# Mutations in a minibinder against a RecO N-terminal domain-containing protein

The target is the DNA replication/recombination mediator RecO N-terminal domain-containing protein from Candidatus Pelagibacterales.

Target sequence: MTWGDEGYILGVNTYGENSSIISILSKEHGHHKGIIYGGASSKLKKLIHIGNKIKVTWKSKSEDAIGYYNFELIDAIAPKYFDNDKKLTAILSATSICLKILPERNAYLTVYNYFEDLFNSLNSDDFFRKYVLWERFLLSELGYNVDLENKDSLKLFNKNITYPQYFYDNLASFTDKDIYNGLLINKHQLLNYIFEPNKVKFPYYRTKLENFFNEK

Starting binder sequence: MTLQEQLDAQIVRWFQALEEDDGDLEDAEARGGPSPRDRAILASISRQIEEAKARIRRLLRMLA

Modelled complex:
């Protein structure tokens, strides 16, 4: 069985002494894993960073086997943000959320397109508004009701939360507090719909991202 | 080793330290939260991350 695709690295794990297992969000094949022989070598390690975009050829002898990748680096995205803690944390948050919540081997072209749109906006001042909206789109695409219960404000985590106008109006202005409020609303929904019922640990980098916006 | 090869190596080290930080925090949470030993390990990883970033900055200036 063989196919070619493009995608974003969601996770990298050691496999044996010299190989890696990578998880990708692929365009046509969804959340998918494969083995990279020699992935622990210095030559290949520099190419397989979480958040990077790659072109892959997947090969497997059976439908149920993990298979292996040959790959080519398209864009080394994450290292560009090594010194921008907020945006790097958002990259690691988005990839970790997808890794933990997207079912394997299910193609979601809209999820891939939303993820790509988010990553294409990394150089924009609008990036964090798009991040909050991306989390809402992801929940909606997985079949969860993200509609707010007609409240101008509500109380979450012992805080009074004002619903951000950018949830309803693409042209609304926003502050860091509006980003924080959006992250808290999304966190409530992510926890209640997915992480708590499935006993999956909430991603460290998502908590870290949220904290950047709490401090003023 | 060329300056570019040195930069590539520091990016690898930087990213490995980030992944170790996440894994160690996840393991500590599974045990009911970080112990004093866990905090010392996490502090060491934080220093490694900052040292790698400093080396990357220097290498980028030298390559500019």
């Amino acid at each position: 069985m063989t196919w070619g695709d493009e995608g974003y690295i969601l996770g990298v794990n050691t496999y044996g002494e010299n190989s890696s297992i990578i998880s990708i969000l692929s365009k046509e094949h969804g959340h998918h894993k494969g083995i990279i022989y020699g992935g622990a070598s210095s030559k290949l390690k520099k190419l397989i960073h979480i958040g990077n975009k790659i072109k892959v050829t997947w090969k497997s002898k059976s439908e149920d086997a993990i298979g292996y990748y040959n790959f080519e680096l398209i864009d080394a995205i994450a290292p560009k943000y090594f010194d921008n803690d907020k945006k790097l944390t958002a990259i690691l948050s988005a990839t970790s959320i997808c890794l933990k919540i997207l079912p394997e081997r299910n193609a979601y072209l809209t999820v891939y397109n939303y993820f790509e749109d988010l990553f294409n906006s990394l150089n924009s001042d609008d990036f964090f508004r798009k991040y909050v909206l991306w989390e809402r789109f992801l929940l909606s695409e997985l079949g969860y009701n993200v509609d707010l219960e007609n409240k101008d404000s509500l109380k979450l985590f012992n805080k009074n939360i004002t619903y951000p106008q950018y949830f309803y109006d693409n042209l609304a202005s926003f502050t860091d507090k509006d980003i924080y409020n959006g992250l808290l609303i999304n966190k409530h929904q992510l926890l209640n719909y997915i992480f708590e019922p499935n006993k999956v640990k909430f991603p460290y980098y998502r908590t870290k991202l949220e904290n950047f916006f709490n401090e003023k | 080793m060329t300056l570019q090869e040195q930069l590539d190596a520091q990016i690898v080290r930087w990213f490995q330290a980030l992944e170790e930080d996440d894994g160690d925090l996840e393991d500590a949470e599974a045990r009911g939260g970080p112990s004093p030993r866990d905090r010392a390990i996490l502090a060491s990883i934080s220093r490694q991350i900052e040292e790698a970033k400093a080396r990357i900055r220097r290498l980028l200036r030298m390559l500019a």

All structures and binding outcomes described here come from a prediction model and have not been measured.

## Trial 1: D22E

D22E, in the binder's first helix, is predicted to weaken binding. D22 rests against target Y205, whereas the model cannot place the E22 variant on the target with confidence. The charge is conserved, so the longer side chain may be hard to fit beside the tyrosine. The starting design is kept.

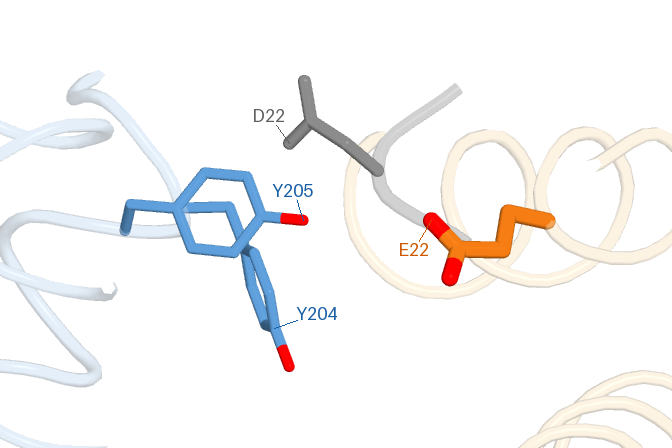
D22E near target Y204 and Y205, with the variant laid onto the earlier design's pose, the old side chain gray, the new one orange and target residues blue. Only one of the repeated predictions is pictured each time, with dashes for its possible hydrogen bonds; a bond that most other predictions lack is treated as absent in the text.

## Trial 2: D21P and L25V

With D21P and L25V in the first helix, the design is far less likely to bind, by the model. Beforehand, D21 grazes target Y204 and L25 lies against it; afterwards, no reliable pose emerges. Proline may disrupt the helix, and the shorter valine may cover the ring less well, but their effects cannot be separated. Neither mutation is kept.

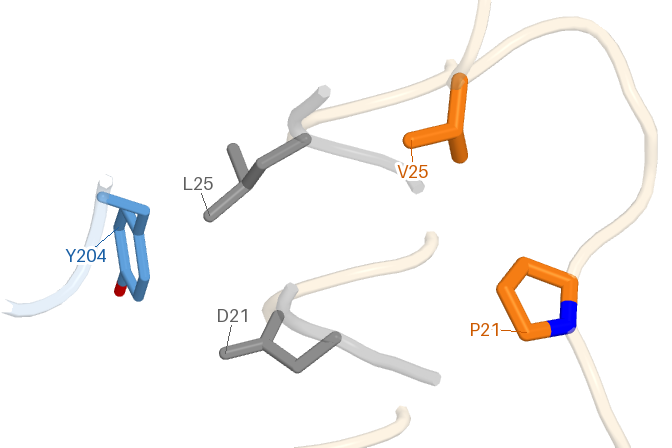
D21P and L25V near target Y204, with the variant laid onto the earlier design's pose.

## Trial 3: Q16D

Predicted binding is improved by Q16D, midway along the first helix. Q16 only brushes target K45, while D16 forms a salt bridge with it. Pairing a negative side chain with this lysine probably explains the gain. The variant becomes the best design so far.

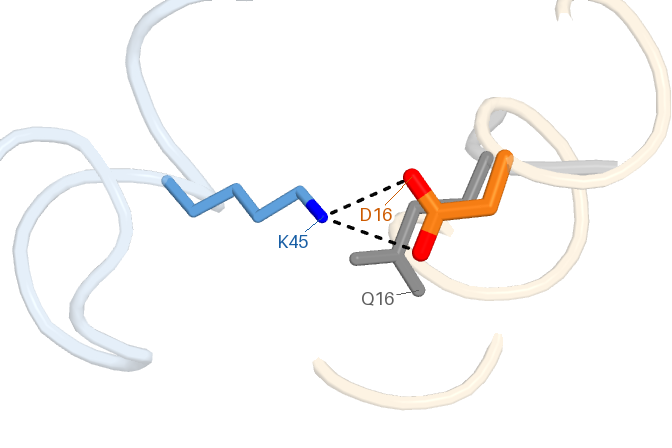
Q16D beside target K45.

## Trial 4: D21L and D22G

Together, D21L and D22G come out far ahead in the prediction. Binder position 21 remains in marginal contact with target Y204 and Y205, while position 22 goes from resting against these rings to skimming them. Elsewhere on the first helix, binder L18 gains packing with target Y205, binder E19 with target I50, and binder E26 with target P203. On the second helix, K53 loses its contact and salt bridge with target D83.

Removing acidic groups and some bulk beside the tyrosines may let the first helix settle more favorably, although neither mutation can be credited alone. Both are carried forward.

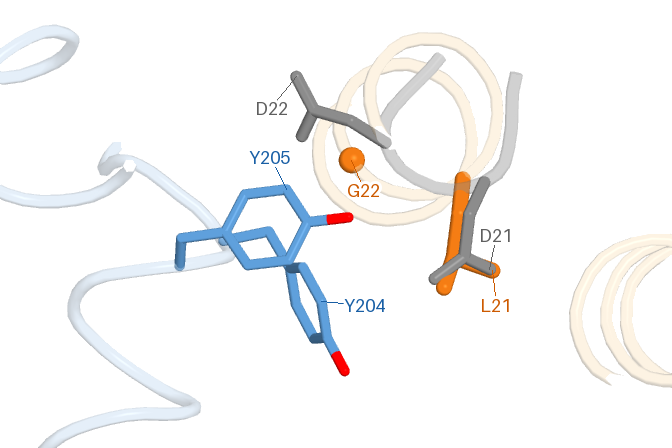
D21L and D22G beside target Y204 and Y205.

## Trial 5: V12Y and E26D

The first-helix pair V12Y and E26D is predicted to impair binding severely. In the best design so far, binder V12 nestles among target K45, K46 and H49. Binder E26 forms a salt bridge with target K100, lies along target residues K201 to Y204, and hydrogen-bonds to the Y204 backbone.

The variant's placement is uncertain, so new contacts cannot be assigned. Tyrosine may be too large for the valine's site, aspartate too short to reach the glutamate's partners, or both. The pair is dropped.

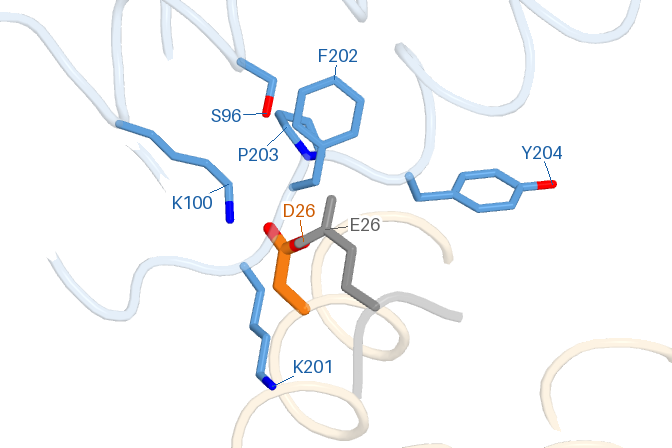
E26D with target S96, K100, K201, F202, P203 and Y204.

## Trial 6: I56V

I56V, in the second helix, reduces predicted binding. Both isoleucine and valine contact target F82, but valine is a carbon smaller and probably buries less of the aromatic ring. The binder keeps I56.

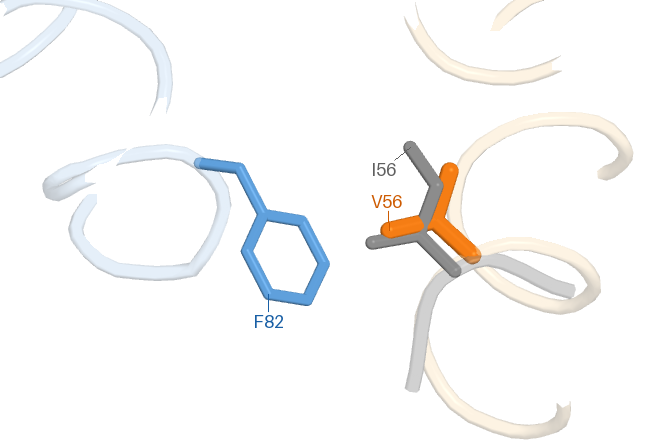
I56V beside target F82.

## Trial 7: L18I and L60F

Combining L18I in the first helix with L60F in the second puts the design far behind in the prediction. I18 retains the leucine's packing and backbone hydrogen bond with target Y205, and F60 meets target F82 as L60 does. The contacts therefore do not explain the loss. A poorer fit of either side chain is possible, and both leucines stay.

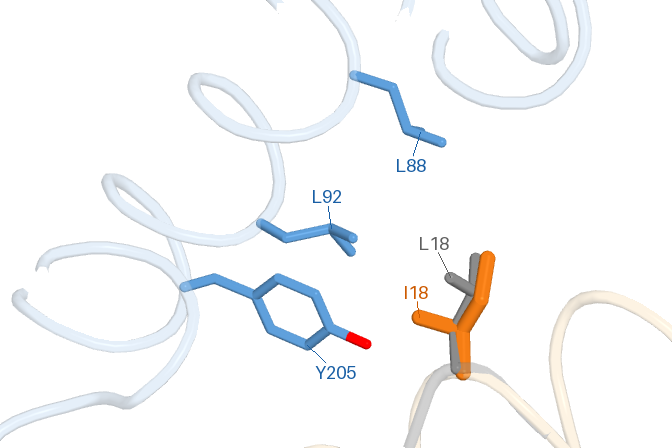
L18I with target L88, L92 and Y205.

## Trial 8: W14L and E19Q

W14L and E19Q, both in the first helix, are predicted to strengthen binding. W14 touches target F82 and L88, whereas the smaller L14 reaches only F82. Binder F15 now takes up contact with target L88, and binder L18 gains target L92. Binder position 19 exchanges packing against target I50 for a hydrogen bond to the backbone of target V12.

Leucine may leave its neighbors more room on this hydrophobic surface, and the glutamine amide can donate a hydrogen bond, which a charged glutamate cannot. Their separate contributions are unknown. Both join the best design so far.

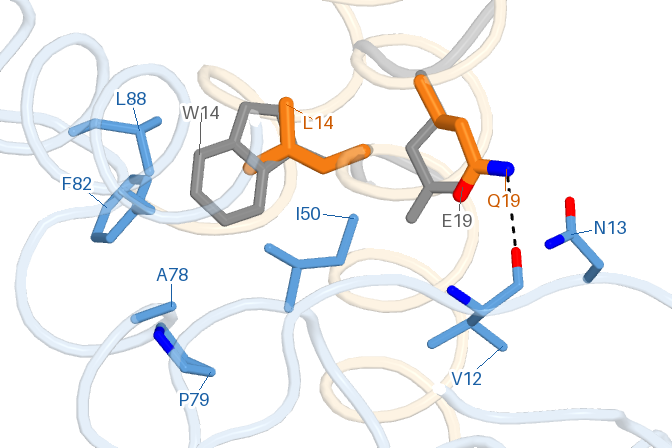
W14L and E19Q with target V12, N13, I50, A78, P79, F82 and L88.

## Trial 9: D27Y and R57Y

A binder carrying D27Y and R57Y is less likely to bind, by the model. On the first helix, D27 forms a salt bridge with target K201, while Y27 finds no stable partner. On the second, Y57 preserves the arginine's contact with target F82 but loses its packing and salt bridge with target D83. The loss of either charge pair could account for the result, and neither mutation is retained.

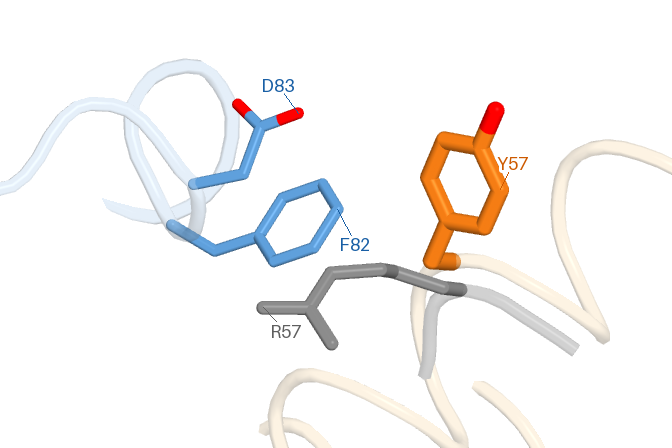
R57Y beside target F82 and D83.

## Trial 10: E26V

Predicted binding is reduced by E26V, late in the first helix. Valine makes no persistent target contact, giving up the salt bridge to K100, the hydrogen bond to the Y204 backbone, and packing with K201, P203 and Y204. Nearby, binder L21 replaces L25 against target Y204, and binder D27 replaces A30 in packing against target K201. These shifts apparently do not compensate for the glutamate's reach and charge, and E26 stays.

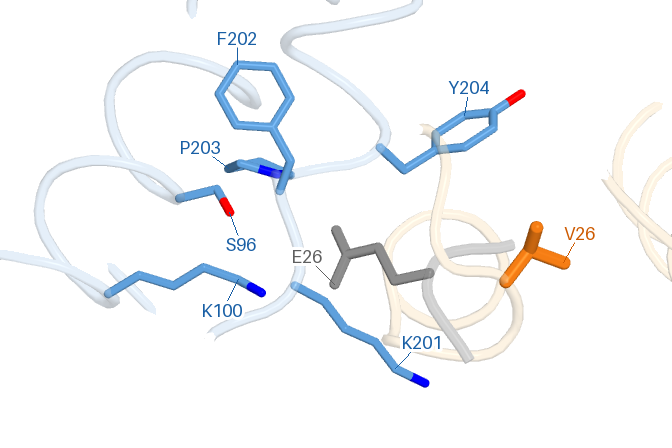
E26V with target S96, K100, K201, F202, P203 and Y204.

## Trial 11: Q10A

Q10A leaves predicted binding essentially unchanged. Neither glutamine nor alanine at this first-helix position engages the target consistently, and both suit a helix, which may be why the exchange is tolerated. The best design so far keeps Q10.

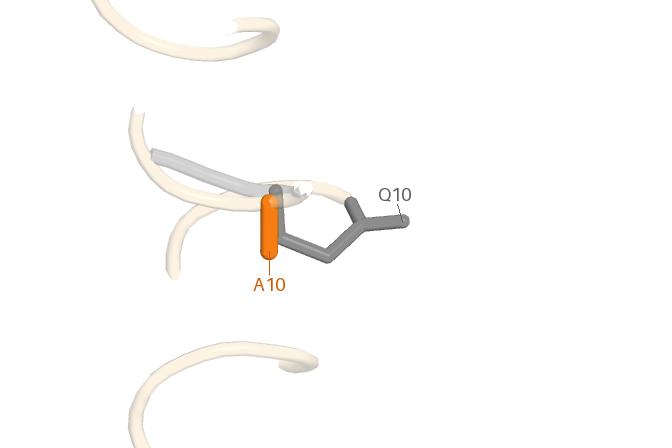
Q10A, with no target residue close enough to be drawn.

## Trial 12: F15S

F15S, in the middle of the first helix, is predicted to weaken binding greatly. F15 sits among target H49, A78, P79 and L88, whereas S15 makes only glancing contact with target H49 and F82. Binder I11 gains contact with F82, but binder K53, I56 and R57 all lose it. A small polar side chain probably leaves this largely hydrophobic site unfilled and alters how the second helix sits. F15 is retained.

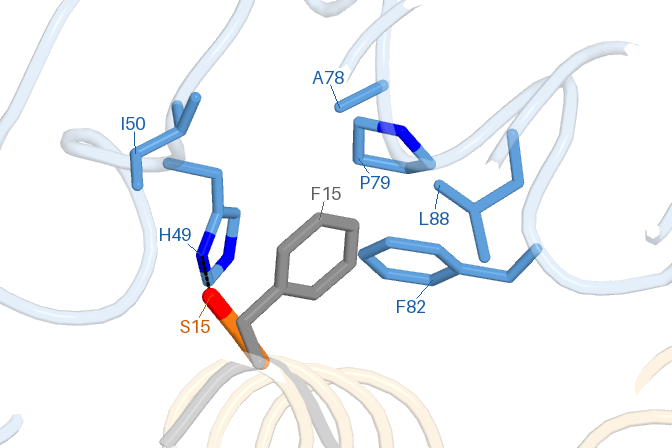
F15S with target H49, I50, A78, P79, F82 and L88.

## Trial 13: D8Y and R57K

The variant with D8Y and R57K comes out about level in the prediction. Early in the first helix, Y8 still lies against target K46 but lacks the aspartate's salt bridge. On the second helix, K57 reproduces the arginine's contacts with target F82 and D83, including the salt bridge to D83. This suggests that lysine can stand in for arginine and that the K46 bridge is dispensable, although opposing effects could cancel. Neither mutation is adopted.

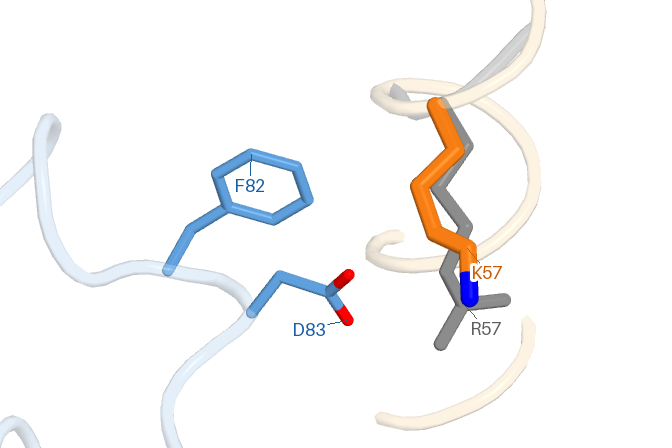
R57K beside target F82 and D83.

## Trial 14: D8E and G22E

Predicted binding is sharply reduced when D8E and G22E are combined in the first helix. Before the change, D8 pairs with target K46 and G22 skims target Y204 and Y205; after it, the model settles on no dependable arrangement. Glutamate at position 22 is also unfavorable in trial 1, so crowding near the tyrosines is a plausible cause, though this trial does not isolate it. Both mutations are discarded.

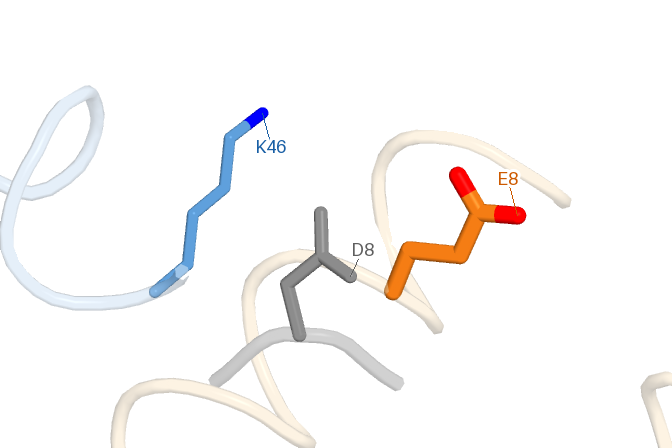
D8E near target K46, with the variant laid onto the earlier design's pose.

## Trial 15: E26Y

E26Y is predicted to impair binding. The tyrosine only brushes target F202, P203 and Y204, and lacks the glutamate's salt bridge to target K100 and hydrogen bond to the Y204 backbone. Binder L21 gains packing with target Y204, while binder A30 loses target K201. As with valine, the likely problem is the absence of a carboxylate that reaches these polar partners. The binder keeps E26.

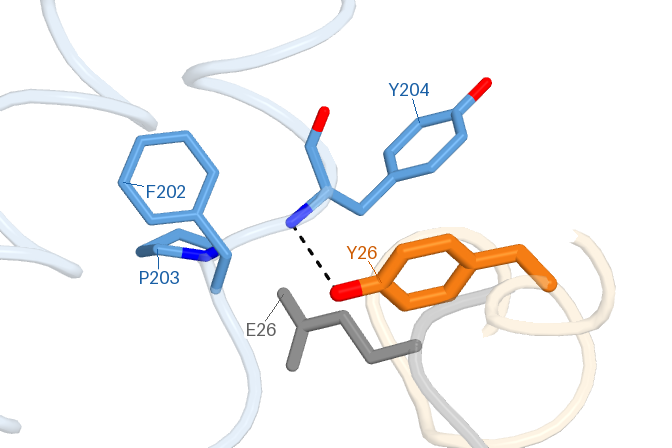
E26Y near target F202, P203 and Y204, with the old binder laid onto the new pose.

## Trial 16: D8E and I11F

With D8E and I11F in the first helix, the design is about as likely to bind as before, by the model. E8 preserves the packing and salt bridge with target K46. F11 keeps the isoleucine's contact with target P79 and trades target H49 for F82. Meanwhile, binder V12 loses target H49 and binder L14 loses target F82, so gains and losses may balance. The tolerance of D8E here also points toward G22E as the liability in trial 14. Neither D8E nor I11F is carried forward.

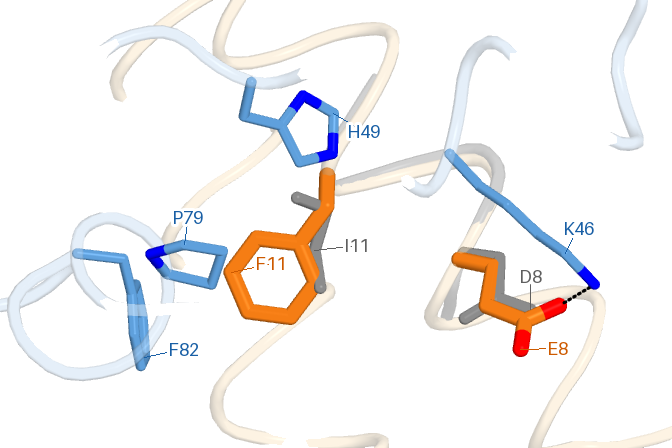
D8E and I11F with target K46, H49, P79 and F82.

## Final design: W14L, Q16D, E19Q, D21L and D22G

The best design overall is the variant from trial 8, which includes the mutations from trials 3 and 4. It comes out far ahead of the starting design in the prediction, and its interface is modelled with confidence.

Final binder sequence: MTLQEQLDAQIVRLFDALQELGGDLEDAEARGGPSPRDRAILASISRQIEEAKARIRRLLRMLA

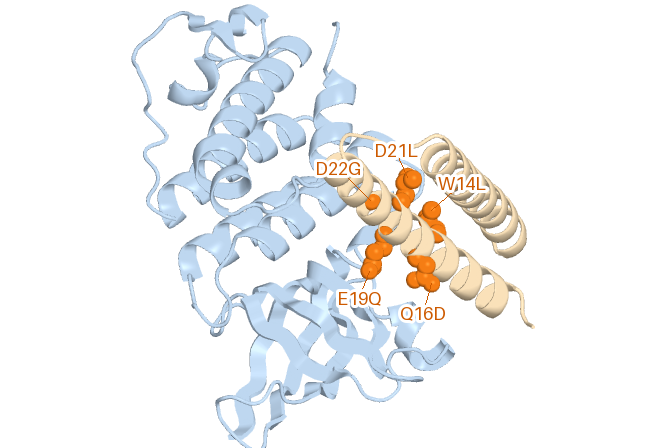
The whole final complex, with the target pale blue, the binder pale orange and the side chains that differ from the start as orange spheres.

## What the predictions favor against this target

The predictions favor a hydrophobic center built on binder F15, whose ring meets target H49, A78, P79 and L88. Around it, binder I11 and V12 adjoin target H49, binder L18 meets target L92 and Y205, and binder L14, I56 and L60 cover target F82. Shape appears to matter here, since even the conservative I56V and the pairing of L18I with L60F reduce predicted binding.

Around this center, the model favors complementary charges: binder D16 for target K45, binder E26 for target K100 and the Y204 backbone and, on evidence from paired mutations only, binder D27 for target K201 and arginine or lysine at binder position 57 for target D83. Binder Q19, favored together with L14, offers an amide to the backbone of target V12. Beside target Y204 and Y205, the binder's L21 and G22 are jointly preferred to aspartates. Binder positions 8, 10 and 11 appear to tolerate the replacements tried.

The predictions argue against serine at binder position 15, glutamate at 22, and valine or tyrosine at 26. They also disfavor D21P with L25V, V12Y with E26D, and D27Y with R57Y, without showing which member of each pair is responsible.